Student: This site on a bacterial NERD domain-containing protein offers an exposed strand edge and nonpolar patches bordered by charges. How can a minibinder satisfy the backbone's hydrogen bonds while covering the greasy side chains?

The target: MTLPNGEGSTTQIDHFLLSPYGLFVIETKNYKGWIFGSERQKTWTQKLYKNSYKFQNPIHQNYKHIKVLEQLLVDIIEPAQLHSVIVFMPDAVFKTPMPNYVFRGAGWTDYVKSFNQRVISDTKIKRIQIRLEKEVLEKSWKTNREHVANLNRRQSE

The starting binder: MRFLFLLEDLGPENLRQVELILEILKGNDPEVRRLTPEDEAEIKAFYRRLVAAGLSKEEVFERTVAFIREKARRR

Modelled complex:
């Protein structure tokens, strides 16, 4: 699916919140209007004025990110300590039921704060932070050398 | 780029939330990508005023998004 503004919206911005209570993996979507979709559907629908647009299910997108992080952090963190969070802009209207980790607007911060069991030690938090920073730099360096073609092919599933 | 947030970054006074909002909006809106550093300073000032006025975080987020979209439209 390609939005009128195209490529920028499809690059998927990944954000992380690291805390003693878990690592939250945040997928964000700048879609407004009516949003239709279920957990199992591969594509969701945005209805905006007279038009309908399809986009990749953000729950599935973020699941892929989480699996990559599980492997990257396999020696530090348990899969149960990684949590998916999906955030749409507040001008979205959900027309289908959404899981409790899918938000429109600022409610995701209350969800994150609701986790109250300390499961990641301060030492592990520092190790995770260092590894994530290393992987960002390493990916940027490697992507710069391998440039575009391979990355686009792998990202376009 | 990706943001790594810590719990302290979730405070309503923390301007990193404005940066997050701008990054999300720039994803679909080329008009937002053309906002200047002066525009972004105005957006941060607007955000601070909403927080100082005691609005809920939902209202602050919603009104900040609307302010950014309108500013980008007027360019």
């Amino acid at each position: 699916m390609t939005l009128p503004n195209g490529e920028g919206s499809t690059t998927q911005i990944d954000h992380f919140l690291l805390s003693p209570y878990g690592l939250f993996v945040i997928e964000t979507k700048n879609y407004k209007g009516w949003i239709f979709g279920s957990e199992r559907q591969k594509t969701w629908t945005q209805k905006l004025y007279k038009n309908s647009y399809k986009f990749q299910n953000p729950i599935h997108q973020n699941y892929k990110h989480i699996k990559v992080l599980e492997q990257l952090l396999v020696d530090i963190i348990e899969p149960a300590q990684l949590h998916s969070v999906i955030v749409f802009m507040p001008d979205a209207v959900f027309k289908t039921p959404m899981p409790n980790y899918v938000f429109r607007g600022a409610g995701w911060t209350d969800y994150v704060k609701s986790f109250n069991q300390r499961v990641i030690s301060d030492t592990k938090i520092k190790r995770i932070q260092i590894r994530l920073e290393k992987e960002v730099l390493e990916k940027s360096w490697k992507t710069n050398r391998e440039h575009v073609a391979n990355l686009n092919r792998r990202q376009s599933e | 780029m990706r943001f790594l947030f810590l719990l302290e970054d979730l405070g309503p006074e923390n301007l990193r939330q404005v940066e997050l909002i701008l990054e999300i909006l720039k994803g679909n809106d080329p008009e937002v990508r053309r906002l200047t550093p002066e525009d972004e300073a105005e957006i941060k000032a607007f955000y601070r005023r909403l927080v100082a006025a005691g609005l809920s975080k939902e209202e602050v987020f919603e009104r900040t998004v609307a302010f950014i979209r309108e500013k980008a439209r007027r360019r």

Tutor: It begins by pairing a loop with that strand and laying two helices alongside. All structures and binding effects here, however plausible, are computed rather than measured.

Student: What does the binder substitution Phe5Asn do to the interaction?

Tutor: It is predicted to loosen it greatly. Phe5 makes backbone hydrogen bonds with target Phe16 and Leu18, and rests against Phe16 and Leu17. Asparagine has the same backbone, yet no reliable binding arrangement emerges, suggesting that the pairing needs nonpolar support.

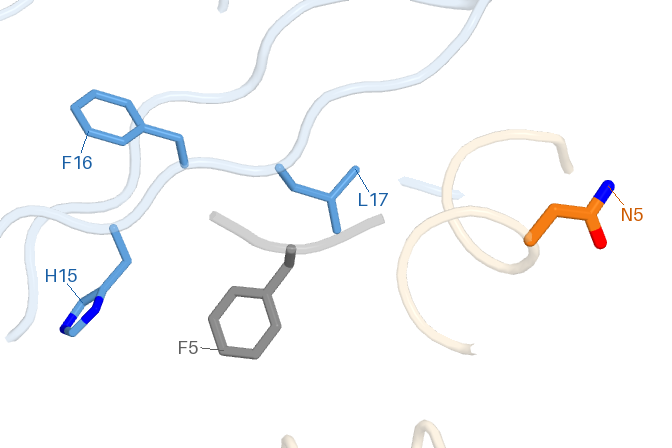
Phe5Asn, overlaid on the earlier pose, with the old side chain gray, the new one orange, and target His15, Phe16 and Leu17 blue. Dashes in these pictures mark polar contacts in a single prediction; only those that persist from model to model count as bonds in the text.

Student: Rate Leu10Ala/Phe61Ala: helps, hurts, or neutral?

Tutor: Hurts badly, by prediction. Leu10 lies against target Leu17, Trp108, Thr109 and Lys113, while Phe61 covers target Met89, Pro90, Gly105 and Ala106. Alanines probably leave both patches underfilled, though this step cannot apportion the blame.

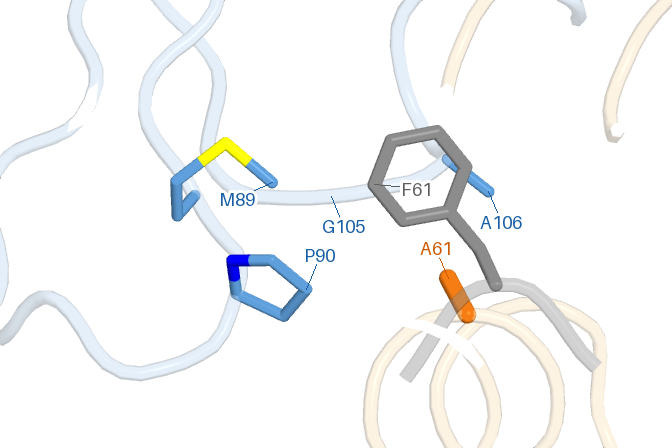
Phe61Ala beside target Met89, Pro90, Gly105 and Ala106.

Student: Give me a call on Pro37Asp/Ala41Glu: keep, cut, or indifferent?

Tutor: Indifferent; predicted binding is flat. Both positions sit in the binder's third helix, without lasting target contact before or after. Packing elsewhere changes a little, and the starting design remains the current lead.

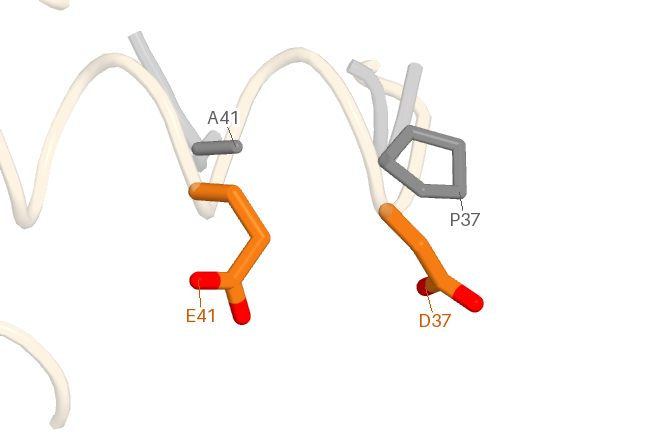
Pro37Asp/Ala41Glu, with no target residue near enough to draw.

Student: Good or bad for binding: Phe61Ile?

Tutor: Very bad, as modelled. Isoleucine keeps this fourth-helix position nonpolar, but the binder no longer settles convincingly. A short, branched side chain presumably cannot replace a flat ring across target Met89 and Pro90.

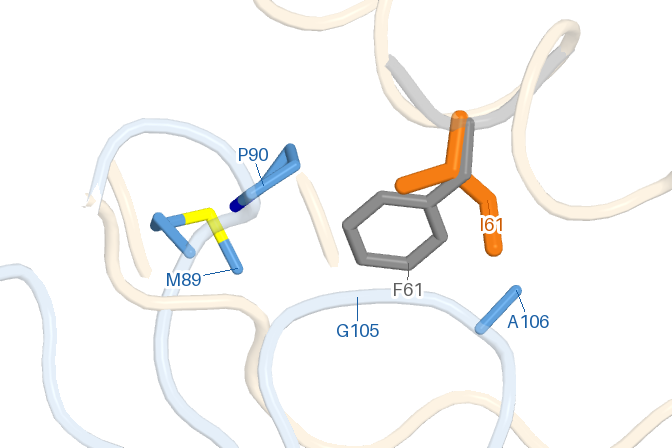
Phe61Ile on the earlier pose, near target Met89, Pro90, Gly105 and Ala106.

Student: What does Phe61Arg do to the interaction?

Tutor: It loosens it sharply in the prediction. Arginine has reach, but brings charge to the ring's largely nonpolar patch, where shedding water would probably be costly.

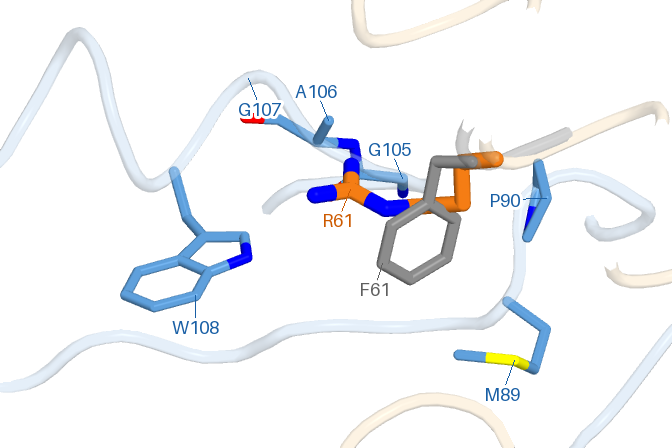
Phe61Arg on the earlier pose, near target Met89, Pro90, Ala106 and Trp108.

Student: Does Asn28Ala help, hurt, or do neither?

Tutor: It is expected to hurt. Asn28, in the first helix, touches target Asn30 and hydrogen-bonds to its backbone. Alanine's methyl cannot make that bond, which may explain why the binder's placement becomes uncertain.

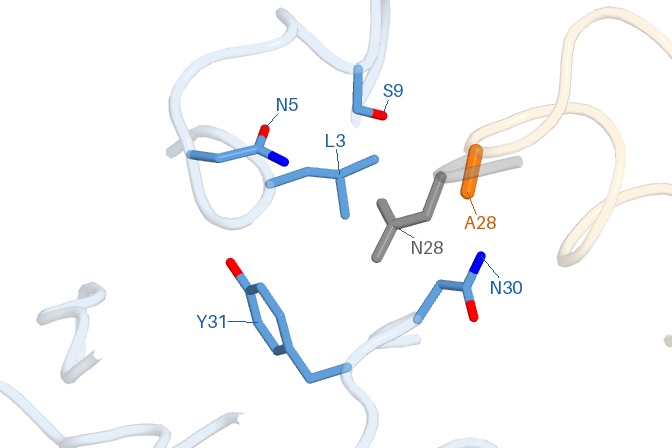
Asn28Ala near target Ser9, Asn30 and Tyr31.

Student: Keep, cut, or indifferent on Leu10Ser?

Tutor: Cut; computed binding worsens. Small, polar serine seems a poor substitute for a loop leucine nestled against target Leu17 and Trp108. This position matters even with the binder's Phe61 intact.

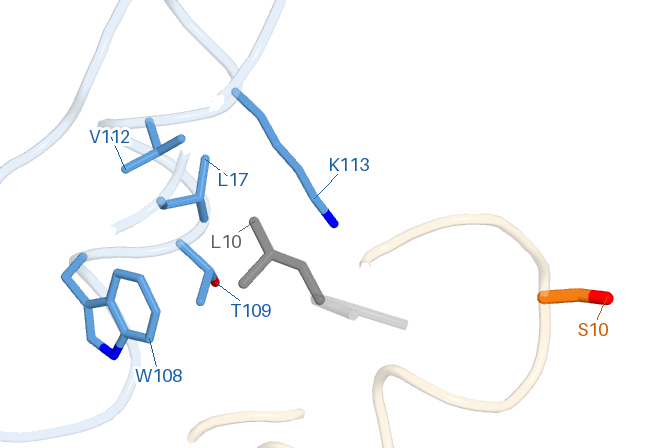
Leu10Ser on the earlier pose, near target Leu17, Trp108, Thr109 and Lys113.

Student: Is Pro30Leu good or bad?

Tutor: Predicted to be very bad. Pro30, in the second helix, has no persistent target partner, so contacts don't explain this. Proline's restricted backbone may help shape the binder.

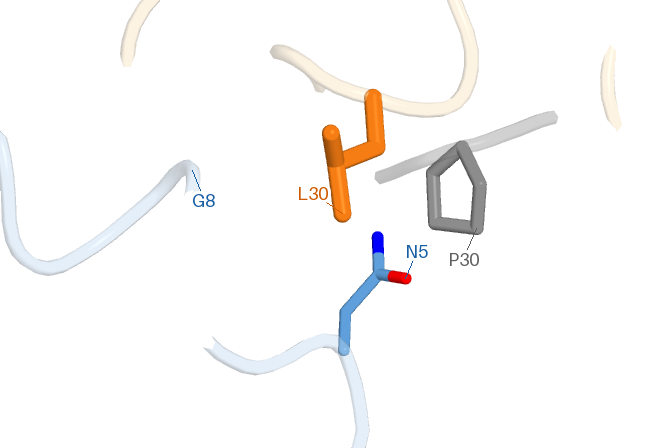
Pro30Leu on the earlier pose, near target Asn5 and Gly8.

Student: How does Leu4Gln/Ile24Gln affect the interaction?

Tutor: It greatly loosens the modelled interaction. Leu4 in the loop meets target Phe16 and Gln129; Ile24 in the first helix meets target Thr28, Asn30 and Met89. Polar amides may spoil that packing, but neither substitution is tested alone.

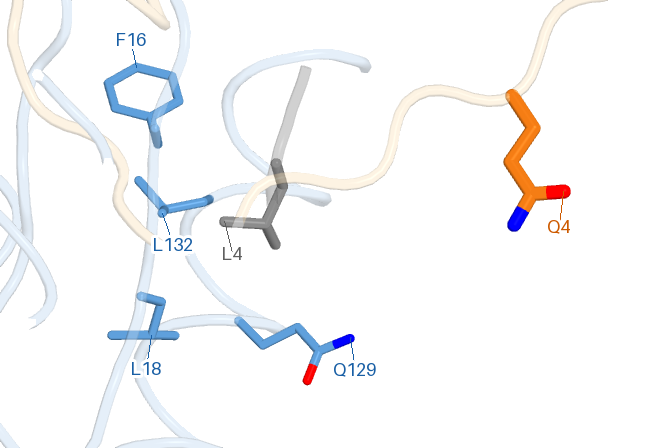
Leu4Gln on the earlier pose, near target Phe16, Leu18, Gln129 and Leu132.

Student: How would you rate Leu20Thr/Gly27Tyr?

Tutor: It hurts predicted binding severely. In the first helix, Leu20 leans on target His15, and Gly27 only grazes target Ser9. Threonine might lose packing, or tyrosine might crowd the target; without a dependable complex, the cause stays open.

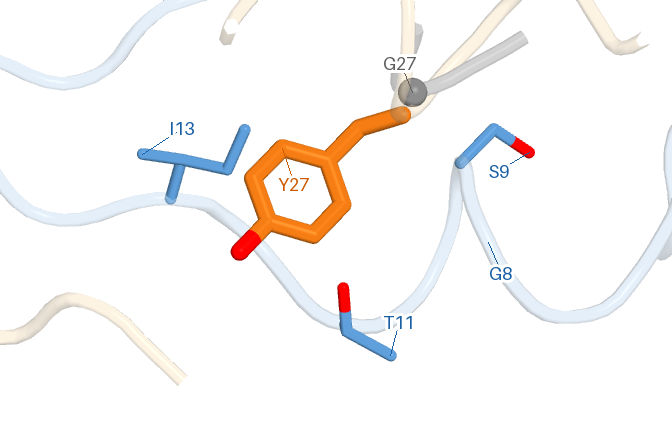
Gly27Tyr on the earlier pose, near target Gly8, Ser9, Thr11 and Ile13.

Student: Your call on Leu20Phe?

Tutor: Keep; predicted binding improves greatly. Where leucine meets only target His15, phenylalanine also reaches Ile26, Thr28, Val87 and Trp108, apparently filling a mostly nonpolar hollow. Binder Arg2, Phe3 and Asn28 also gain hydrogen bonds to target Ile13, His15 and Asn30, respectively. This becomes the current lead.

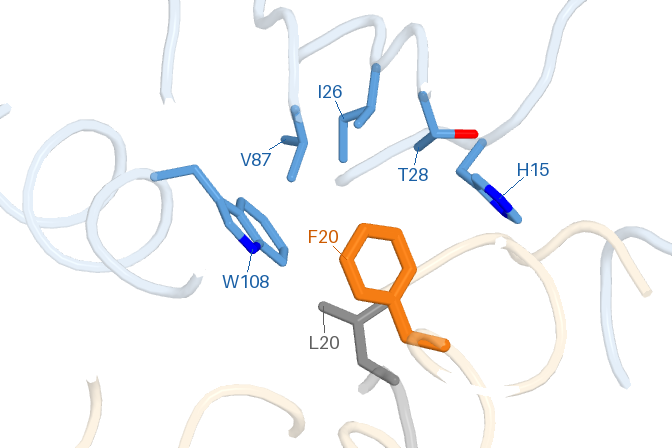
Leu20Phe among target His15, Ile26, Thr28, Val87 and Trp108.

Student: Good or bad: Lys57Arg/Phe61Leu?

Tutor: Bad, as computed. Arginine retains lysine's salt bridge to target Asp110 and trades contact with Ala106 for a hydrogen bond to Thr109. Leu61 loses target Met89. The binder shifts, giving up the new hydrogen bonds at Arg2 and Phe3. Losing the ring is a plausible cause, though arginine may contribute.

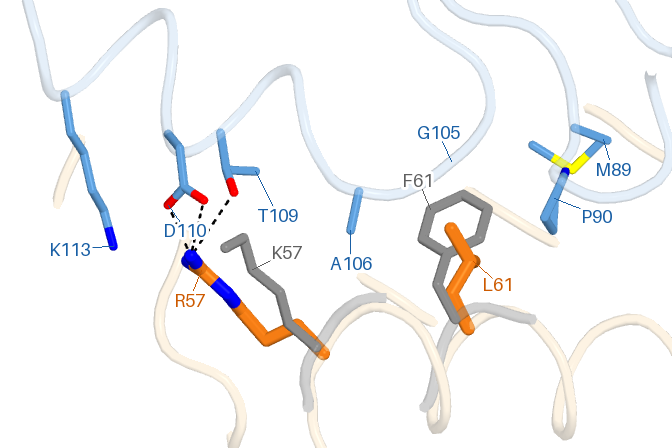
Lys57Arg/Phe61Leu near target Met89, Pro90, Thr109 and Asp110.

Student: What does Phe3Tyr/Glu62Asp do to the interaction?

Tutor: It is predicted to tighten it. Tyr3 keeps the backbone pairing with target Phe16 and the packing against His15, loses a hydrogen bond to His15, and reaches target Met1. Asp62 touches target Pro90 as glutamate does. The binder's own Met1 gains target Glu133, while its Arg2 loses contacts with target Ile13 and Asp14. Neither substitution earns sole credit; both join Leu20Phe in the current lead.

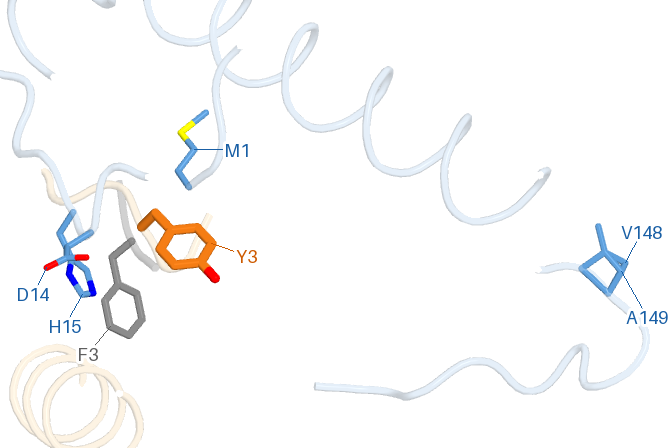
Phe3Tyr near target Met1, Asp14 and His15.

Student: Rate Tyr3Phe/Gly11Ser: helps, hurts, or neutral?

Tutor: Hurts greatly in the prediction, and the binder sits differently. Phe3 loses target Met1 and regains the His15 hydrogen bond; position 11 holds no steady contact either way. Since earlier leads tolerate Phe3, the loop may need glycine's flexibility, but this step doesn't isolate that.

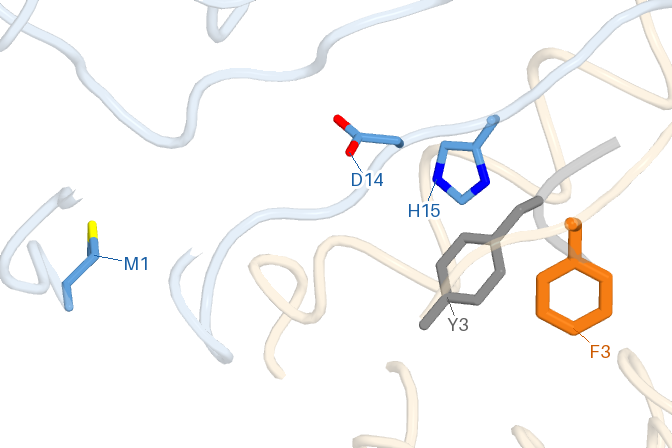
Tyr3Phe near target Met1, Asp14 and His15.

Student: Keep, cut, or indifferent on Phe61Gly?

Tutor: Cut; expected binding falls steeply. Glycine leaves no side chain to cover target Met89 and Pro90, and may also destabilize the binder's helix.

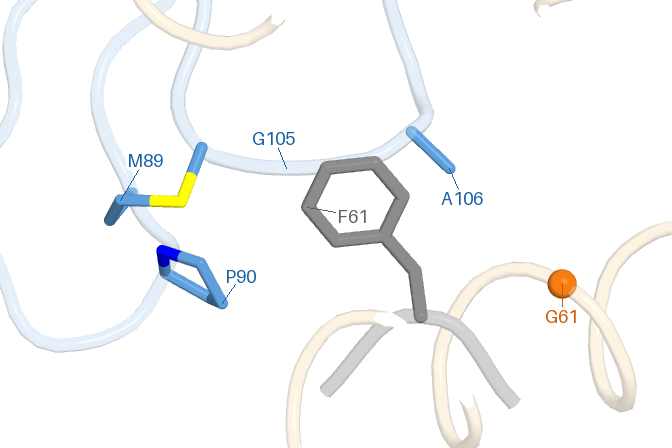
Phe61Gly on the earlier pose, near target Met89, Pro90, Gly105 and Ala106.

Student: Good or bad for binding: Arg16Glu/Phe61Tyr?

Tutor: Very bad, by prediction, with no trustworthy placement. Arg16 only brushes target His15, but reversing its charge could disturb the first helix. Tyrosine keeps the ring while adding a hydroxyl that its nonpolar patch may not accommodate. Either could be responsible.

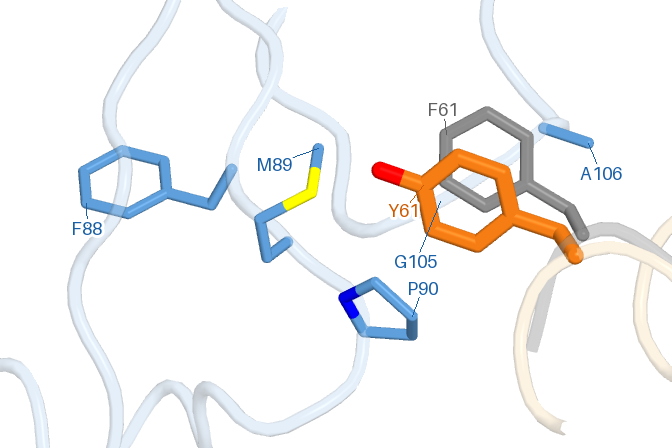
Phe61Tyr on the earlier pose, near target Phe88, Met89, Pro90, Gly105 and Ala106.

Student: Which design comes out best overall?

Tutor: The one carrying Phe3Tyr/Leu20Phe/Glu62Asp, predicted to bind far better than the start, with a confidently modelled interface.

Its sequence: MRYLFLLEDLGPENLRQVEFILEILKGNDPEVRRLTPEDEAEIKAFYRRLVAAGLSKEEVFDRTVAFIREKARRR

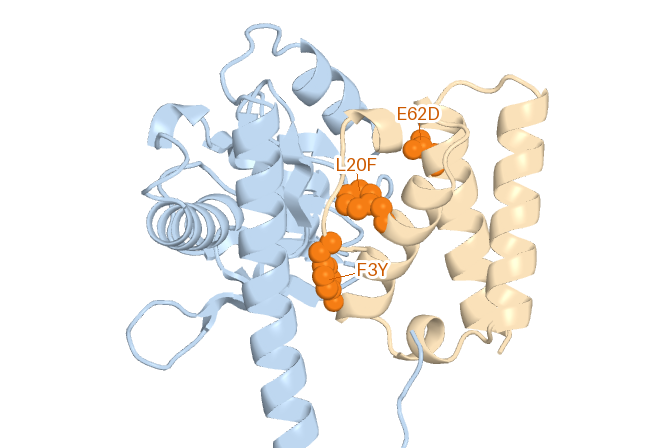
The final complex, with the target pale blue, the binder pale orange, and Phe3Tyr/Leu20Phe/Glu62Asp as orange spheres.

Student: So what does this target want from a binder?

Tutor: The predictions favor backbone pairing with target Phe16 and Leu18, supported by aromatic residues at binder positions 3 and 5, with Tyr3 favored in company with Asp62. They favor phenylalanine at 20 for the hollow between target His15 and Trp108, leucine at 10 against target Leu17, and phenylalanine at 61 over target Met89 and Pro90, where every replacement tried, alone or paired, fares worse.

At the rim, they favor binder Asn28 bonding to target Asn30. Binder Lys57 and Arg69 retain salt bridges to target Asp110 and Asp91, though their worth is never isolated. The predictions argue against shrinking the nonpolar anchors or making them polar, and against assuming that a residue without steady contacts, such as the binder's Pro30, is free to change.